Editing a minibinder against the acetyltransferase AaaT

The target is L-amino acid N-acetyltransferase AaaT from Gammaproteobacteria.

Target sequence: MRGDLEIYATRSEDIDDFYAALSSVVNEGRFLLMSEPPSLEQVRAFILANIENNSAQYVARIDGRLVGWADIVPSQRSTMTHGARLGMGIVCGHRRQGIGSALLSTALSHAWQTGLKRIELEVFADNEVAIHLYKTNGFNIEGTKRFARYSDEHYQDIVQMAQYRI

Starting binder sequence: MKKLSISIYKNPEDDNHLVIEIEYEDEDGKPRKLRVIMPIFSPPEMKKALKDFIKIAKKLLKLVE

Co-folded model of the target and the binder:
Amino acid sequence: MRGDLEIYATRSEDIDDFYAALSSVVNEGRFLLMSEPPSLEQVRAFILANIENNSAQYVARIDGRLVGWADIVPSQRSTMTHGARLGMGIVCGHRRQGIGSALLSTALSHAWQTGLKRIELEVFADNEVAIHLYKTNGFNIEGTKRFARYSDEHYQDIVQMAQYRI
Amino acid sequence: MKKLSISIYKNPEDDNHLVIEIEYEDEDGKPRKLRVIMPIFSPPEMKKALKDFIKIAKKLLKLVE
Repeated sequence: MRGDLEIYATRSEDIDDFYAALSSVVNEGRFLLMSEPPSLEQVRAFILANIENNSAQYVARIDGRLVGWADIVPSQRSTMTHGARLGMGIVCGHRRQGIGSALLSTALSHAWQTGLKRIELEVFADNEVAIHLYKTNGFNIEGTKRFARYSDEHYQDIVQMAQYRI
Repeated sequence: MKKLSISIYKNPEDDNHLVIEIEYEDEDGKPRKLRVIMPIFSPPEMKKALKDFIKIAKKLLKLVE
């Protein structure tokens, strides 16, 4: 069953729900590079900074429940500010329903409009679903970091992807 | 009869933002809404965003061909 889906730029009122959604996906240990969820204070600071800077940061809600996010945050290095890094996630039980594509398309449109020239991301090599999502949204593989993360007694490769508007 | 309507209008709460709404019937015939609120972009970027949004709506509807 599907509820009404709403996608909009993250607001300060969303901080607690964002924290809960991010924490749930991080704790699955399968999809995000973080090994532990950040603190609520770190999430608050992250969201408030993105609001202040008008960085592309979007949430998806189904019938009021926050189920996903996408953020595209510009580099802070002075010679790399034309580029940004994508982070996104979908809460368990809501994947494979087009929500990720909707979030990503919306965030990308915003990010390009702000004048960025490069958007990049990192993803575990065995996350075939996410890699397919990124490819269908214009990302290409630039390389693979072999044995880049060690967790749960195994190594994971990390794929680097990017797209450009030069 | 299956209905799909698309509405595009300025956000009455923030005129620097656009609202894109798609109203449709889900698999059970229940009325549903997809609503996206985004900044107003330049015309070429708006055209691209609308095309992407329509593709997303088709996926969410799981339209049978």

All structures and binding effects here are computed, not measured, and may be mistaken.

Step 1. R32F+K33M+R35A+I37L alters the binder's third strand, which pairs with the target's backbone at L5 and I7. Binder R32 touches target R2 and G3, K33 bonds to D4 and L5, R35 forms a salt bridge with E6, and I37 rests against Y8. The predicted effect on affinity is detrimental. The variant cannot be placed reliably, so contacts cannot explain the loss. The starting design remains the running best.

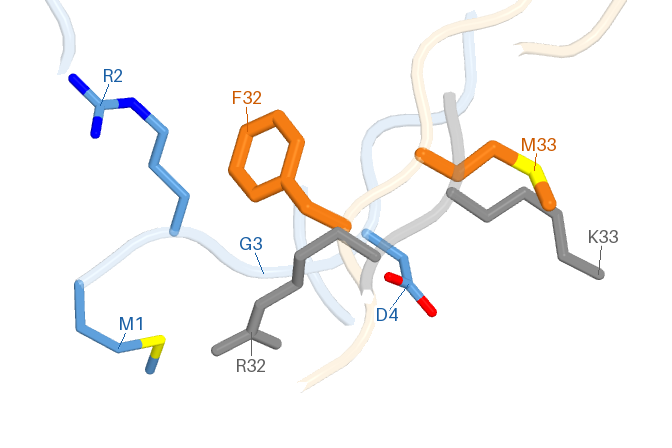
K33M and R32F overlaid on the earlier pose near target R2, G3 and D4, with old side chains gray, new ones orange and target residues blue. In every panel, a dashed line is a polar contact in that particular model; the discussion ignores those that don't recur across predictions.

Step 2. I37F+I56Y puts aromatic rings where binder I37 meets target Y8 and I56, on the binder's helix, meets target A102. For this variant, the modelled strength of binding shrinks. No dependable pose emerges. One or both rings may be too bulky, and neither is kept.

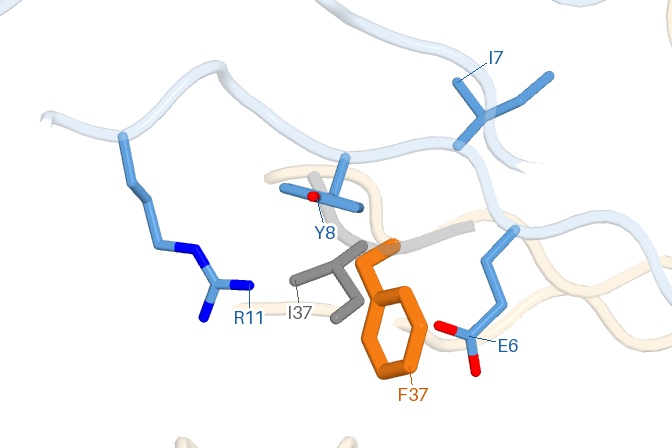
I37F beside target E6, I7, Y8 and R11.

Step 3. L60W enlarges a binder helix residue that only grazes target R2. Bearing this substitution, the binder is predicted to bind with about the same strength. The tryptophan reaches target L5, but that contact apparently adds little, and the edit is set aside.

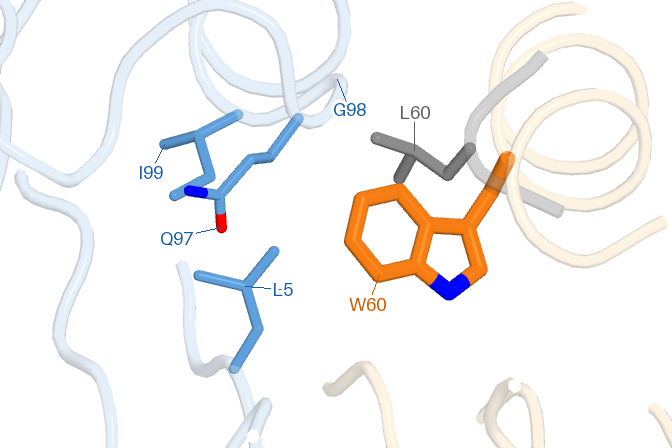
L60W near target L5, Q97, G98 and I99, with the old binder overlaid on the new pose.

Step 4. R32Q+R35V+E45D+D52T changes four charged binder residues: R32 lies against target R2 and G3, R35 and E45 form salt bridges with target E6 and R165, and D52 brushes target S105. The variant is expected to bind less strongly than the running best. Its placement is uncertain, so disrupted charge pairing is only a possible cause.

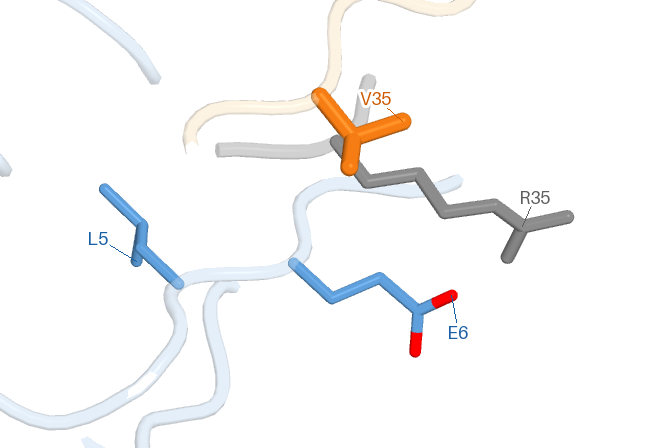
R35V overlaid on the earlier pose beside target L5 and E6.

Step 5. K33H+R35F+I37A+F41L edits the binder strand running along target D4 to Y8, plus loop residue F41, which contacts target S109, H110 and Q113. The combination is predicted to destabilize the complex. With no trustworthy pose and several simultaneous edits, the loss cannot be assigned to any one position.

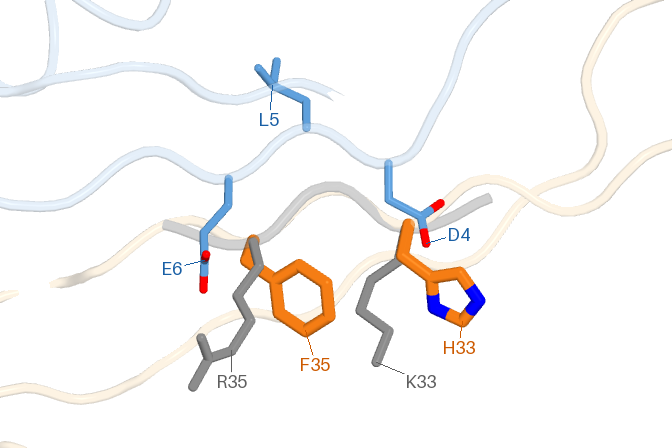
R35F and K33H overlaid on the earlier pose beside target D4, L5 and E6.

Step 6. K33Q+L34N+E45L+I56A replaces binder K33 and L34, both at target L5, along with E45 at target R165 and I56 at target A102. The computed effect on affinity is unfavorable. The binding arrangement is unresolved, though losing hydrophobic surface at binder positions 34 and 56 could contribute.

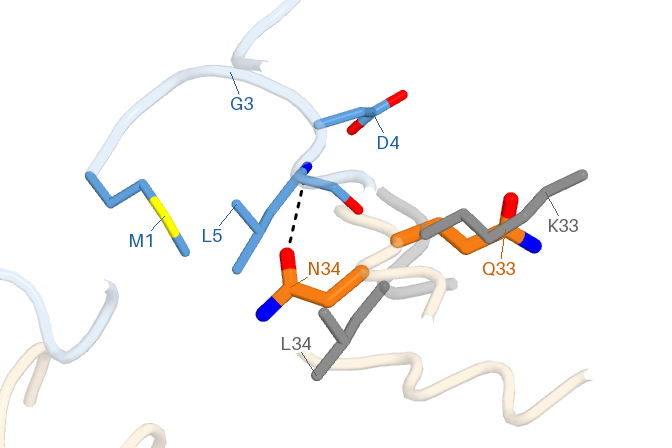
K33Q and L34N near target M1, G3, D4 and L5.

Step 7. L34V+R35I+I37A+F41S swaps the binder side chains that meet target L5, E6, Y8 and the H110 region, respectively. The predicted strength of binding roughly persists. The pose, however, is different: binder I35 lies against target L5 and bonds to its backbone, V34 and A37 make only glancing contact, and S41 has no stable partner. The new arrangement may compensate for lost contacts, so this says little about what the original pose tolerates. The starting design stays.

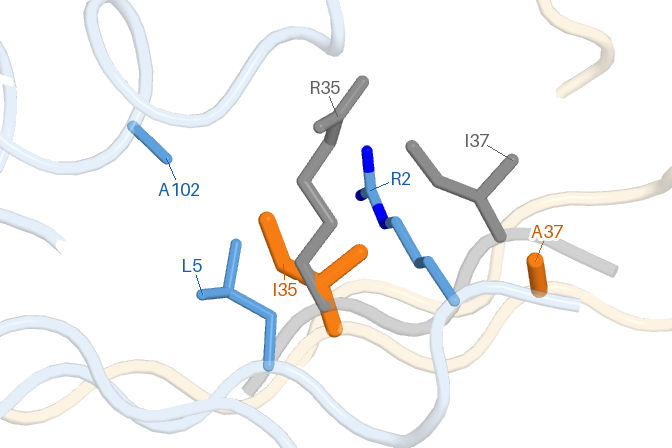
R35I and I37A near target R2, L5 and A102, with the old binder overlaid on the new pose.

Step 8. K59I+L63M changes two binder helix residues that have no lasting contact with the target. With these substitutions, the binder is predicted to bind far more strongly, and it becomes the running best. In a shifted pose, I59 sits against target S101 and A102, while M63 nestles among target M1, L5 and G98. The backbones of binder P39 and F41 gain hydrogen bonds to target Q113, although the salt bridge to target R165 goes. The new nonpolar contacts probably anchor the end of the helix, but the credit belongs to the pair.

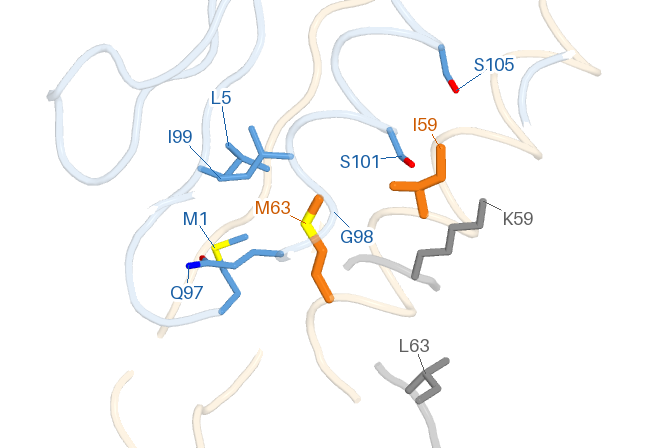
L63M and K59I near target M1, L5, G98 and S101, with the old binder overlaid on the new pose.

Step 9. L34F+F41Q replaces binder L34, now only skimming target M1, G3 and L5, and F41, which covers target H110, Q113 and T114. The variant is modelled to bind less strongly than the running best. F34 presses against target M1 and L5, but Q41 retains only Q113, and binder P39 loses its bond to that residue. Losses around the loop plausibly outweigh any gain on the strand.

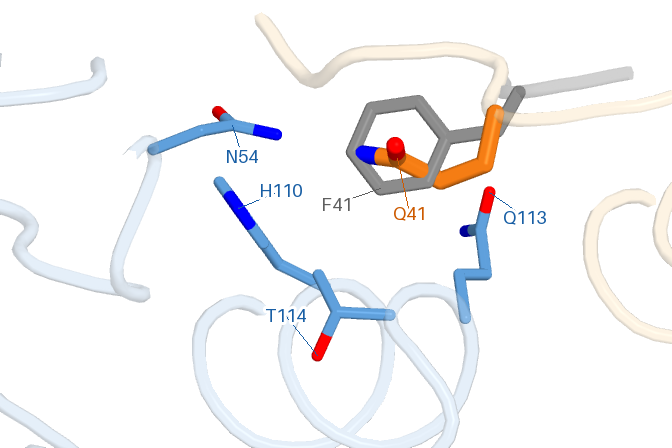
F41Q near target N54, H110, Q113 and T114.

Step 10. R32Q+F41V changes binder R32, which rests on target G3, and F41 at the same target patch of H110, Q113 and T114. The predicted outcome is a less stable complex. Q32 adds a hydrogen bond to the backbone of target G3, while V41 touches only Q113 and the backbone bonds to that residue disappear. Short, branched valine may fit this patch poorly, although its effect is not isolated.

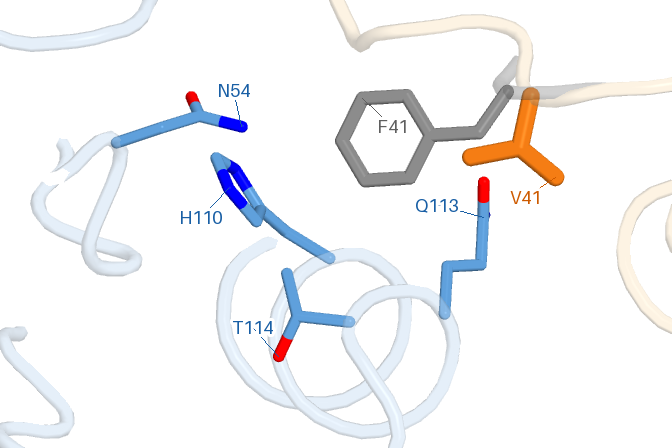
F41V near target N54, H110, Q113 and T114.

Step 11. R32E+R35M+I59M+M63E alters the binder's contacts with target G3, with E6, with S101 and A102, and with the M1, L5 and G98 cluster, respectively. The expected effect on affinity is severely detrimental. No reliable pose is found. Placing a charged glutamate in a nonpolar site and removing the salt bridge to target E6 are both plausible costs.

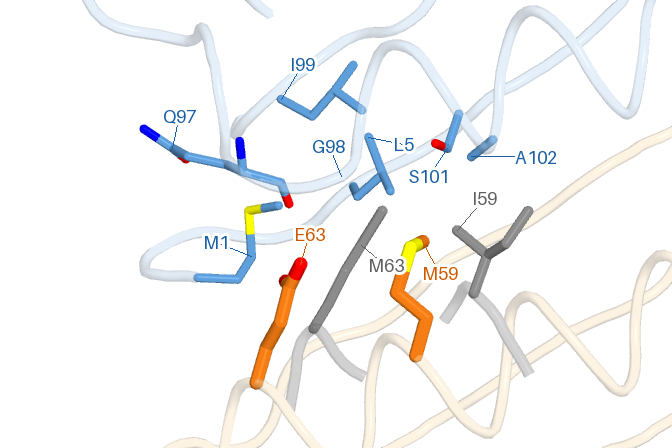
M63E and I59M overlaid on the earlier pose near target M1, L5, G98, S101 and A102.

Step 12. F41L alone exchanges the binder ring at target H110, Q113 and T114 for an aliphatic side chain. The predicted strength of binding grows, and the edit is carried forward. The pose shifts, with L41 against target S109 and Q113. Binder M38 gains contact with target T106 and binder S42 bonds to Q113, while binder P39 and D52 lose hydrogen bonds. Leucine may allow a better fit than phenylalanine while offering more reach than valine and more hydrophobicity than glutamine. The same edit appeared in step 5, so a losing combination can contain an edit that helps in another setting.

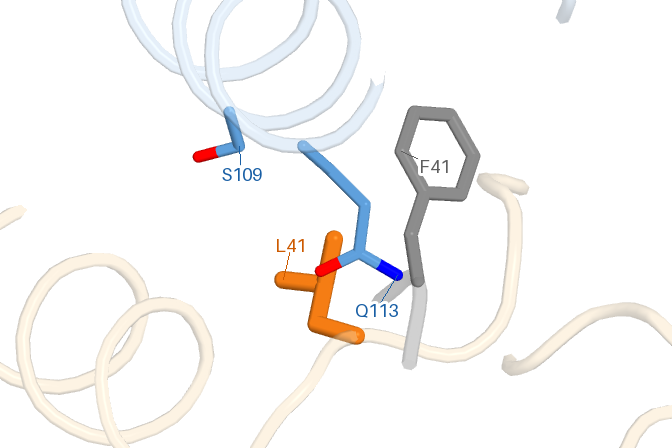
F41L beside target S109 and Q113, with the old binder overlaid on the new pose.

Step 13. In P39K+I40V+E45S+E65Q, binder P39 starts against target H110, I40 grazes target Q113, E45 again pairs with target R165, and E65 has no regular partner. So edited, the binder is predicted to bind more strongly and becomes the running best. As the pose shifts, K39 keeps the H110 contact, hydrogen bonds to target N54, and makes backbone-mediated bonds with Y58 and Q113. S45 settles against target Q113, while V40 and Q65 remain marginal or unengaged. Lysine's length and hydrogen-bond donors make it a likely contributor, though this step cannot separate the edits.

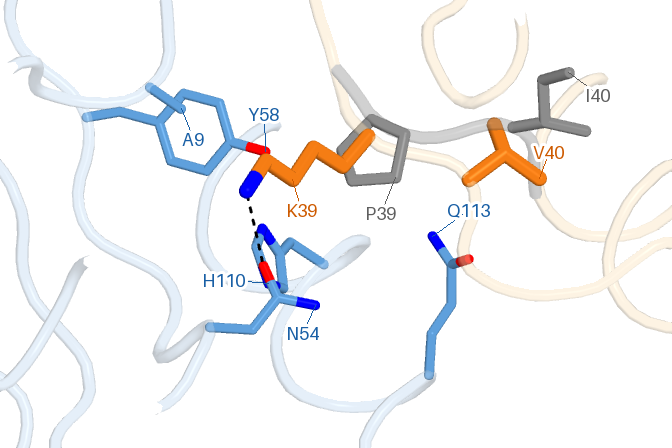
P39K and I40V near target N54, Y58, H110 and Q113.

Step 14. M38L+K39P+S45H changes binder M38 at target T106 and S109, K39 at target N54, Y58, H110 and Q113, and S45 at Q113. The variant is computed to bind less strongly than the running best. L38 only brushes target S109. P39 leans on target Y58 and H110 but lacks the bonds to N54 and Y58, a loss that H45's new bond to the Q113 backbone seemingly fails to offset.

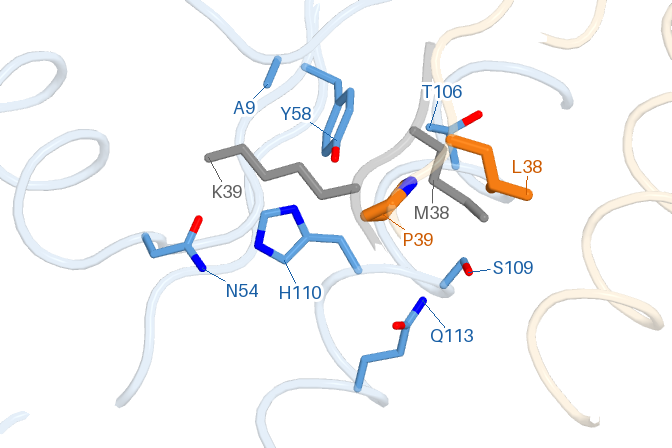
K39P and M38L near target N54, Y58, T106, S109 and H110.

Step 15. M38L+L50V+F53L changes binder M38, still against target T106 and S109, and two binder helix residues without persistent target contacts. The combination is predicted to stabilize the complex and is carried forward. With K39 present, L38 fits against target S109 and H110, though binder K55 loses a hydrogen bond to target N137. V50 and L53 stay out of the interface. They might adjust the binder's internal packing, so the gain cannot be credited to L38 alone.

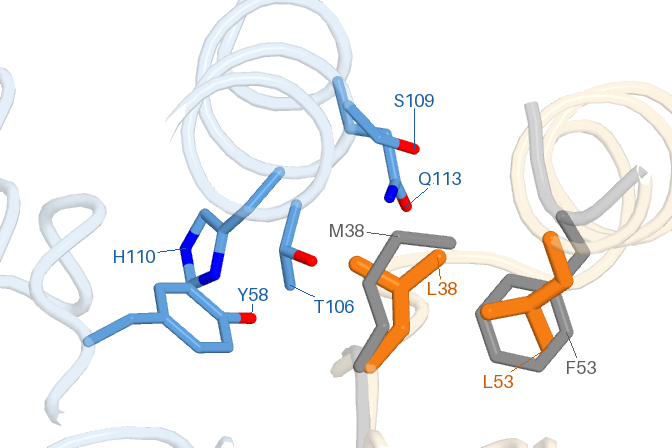
M38L and F53L with target Y58, T106, S109, H110 and Q113.

Step 16. R35Q+A49P+I56V edits binder R35, paired with target E6, A49, lightly touching target S109, and I56, lying across target S105 and T106. The modelled effect on affinity is detrimental. Q35 preserves the strand's backbone bonds but loses the salt bridge, V56 keeps only S105, and P49 just reaches target Q113. Lost charge pairing, reduced packing and a proline inside the helix could each contribute.

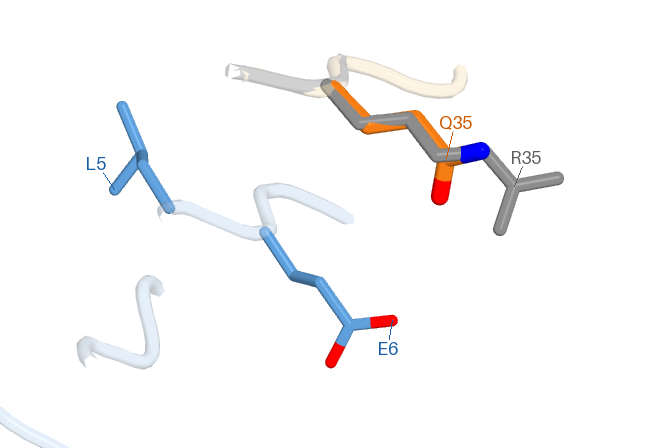
R35Q beside target L5 and E6.

Step 17. K39P+S45H replaces binder K39, bonded to target N54, Y58 and Q113, and S45, which sits against Q113. The predicted strength of binding shrinks sharply. In a shifted pose, H45 contacts target W112 and Q113, but P39 holds only H110. Binder L38 and L41 both lose target H110, and L38 also loses S109, suggesting that the disruption spreads to neighboring residues.

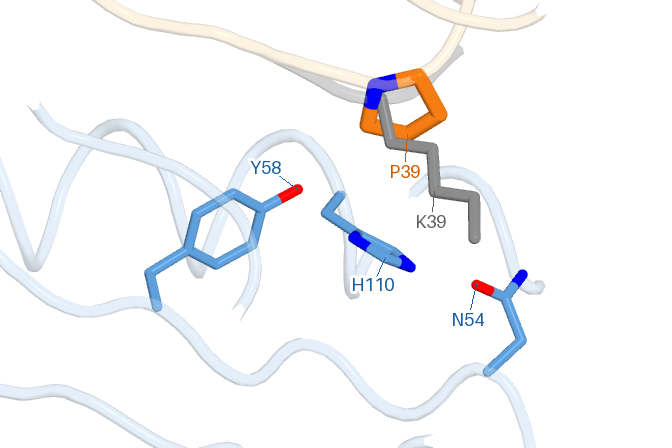
K39P, from the K39P+S45H variant, near target N54, Y58 and H110.

Step 18. K30E+K39P reverses the charge of binder K30, which has no consistent target contact, and replaces K39 at target N54, Y58, H110 and Q113. Bearing these substitutions, the binder is expected to bind far less strongly. E30 remains unengaged, the pose shifts, P39 touches only H110, and binder L38 and L41 lose the same contacts as in step 17. The shared proline is the likely cause.

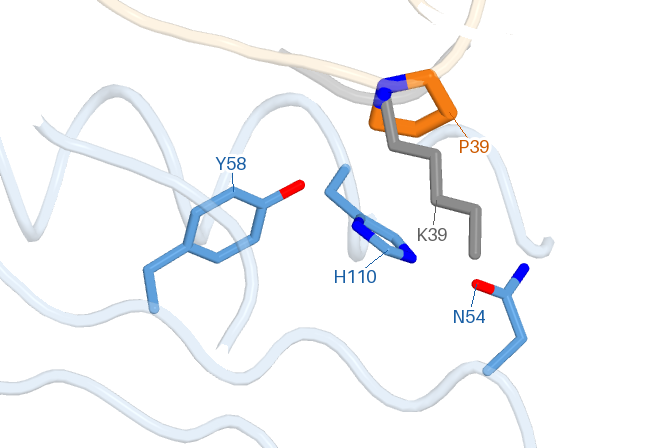
K39P, from the K30E+K39P variant, near target N54, Y58 and H110.

Step 19. K39P alone replaces the binder lysine that lies against target H110 and bonds to N54, Y58 and Q113. The variant is predicted to bind far less strongly than the running best, so this edit suffices for a large loss. P39 keeps only H110, and binder L38 and L41 again lose that residue. New backbone bonds from binder V40 and S42 to target Q113 do not compensate. Proline lacks both lysine's amino group and a backbone NH, and its rigid ring probably also changes how its neighbors sit.

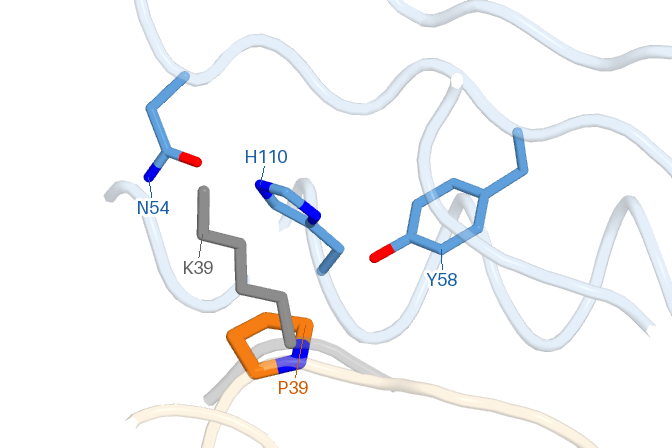
K39P near target N54, Y58 and H110.

The overall best is the design from step 15, predicted to bind far more strongly than the start, with a confidently modelled interface. It carries M38L+P39K+I40V+F41L+E45S+L50V+F53L+K59I+L63M+E65Q.

Final binder sequence: MKKLSISIYKNPEDDNHLVIEIEYEDEDGKPRKLRVILKVLSPPSMKKAVKDLIKIAKILLKMVQ

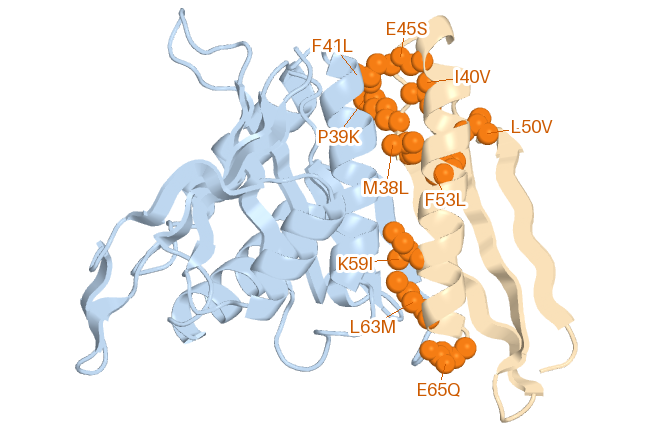
The final complex, with the target pale blue, the binder pale orange and side chains that differ from the start as orange spheres.

The predictions favor a binder whose strand, at positions 33 to 37, pairs with the target's backbone at L5 and I7. Hydrophobic L34, V36 and I37 cover target L5, I7 and Y8, and R35 supplies a positive charge opposite target E6. Along the binder's helix, they favor nonpolar side chains: I56 at target S105 and T106, I59 at S101 and A102, and M63 among M1, L5 and G98. Binder D52 adds a hydrogen bond to target S109.

Around target H110 and Q113, single edits give the clearest predicted preferences: lysine over proline at binder position 39, where it reaches target N54, and leucine over phenylalanine at 41. Binder L38 and S45 complete this patch. Above all, the predictions argue against proline at 39. More tentatively, since the edits came in groups, they disfavor glutamine or valine at 41, a negative charge at 63, a smaller side chain at 56, proline within the helix, and loss of the salt bridge to target E6.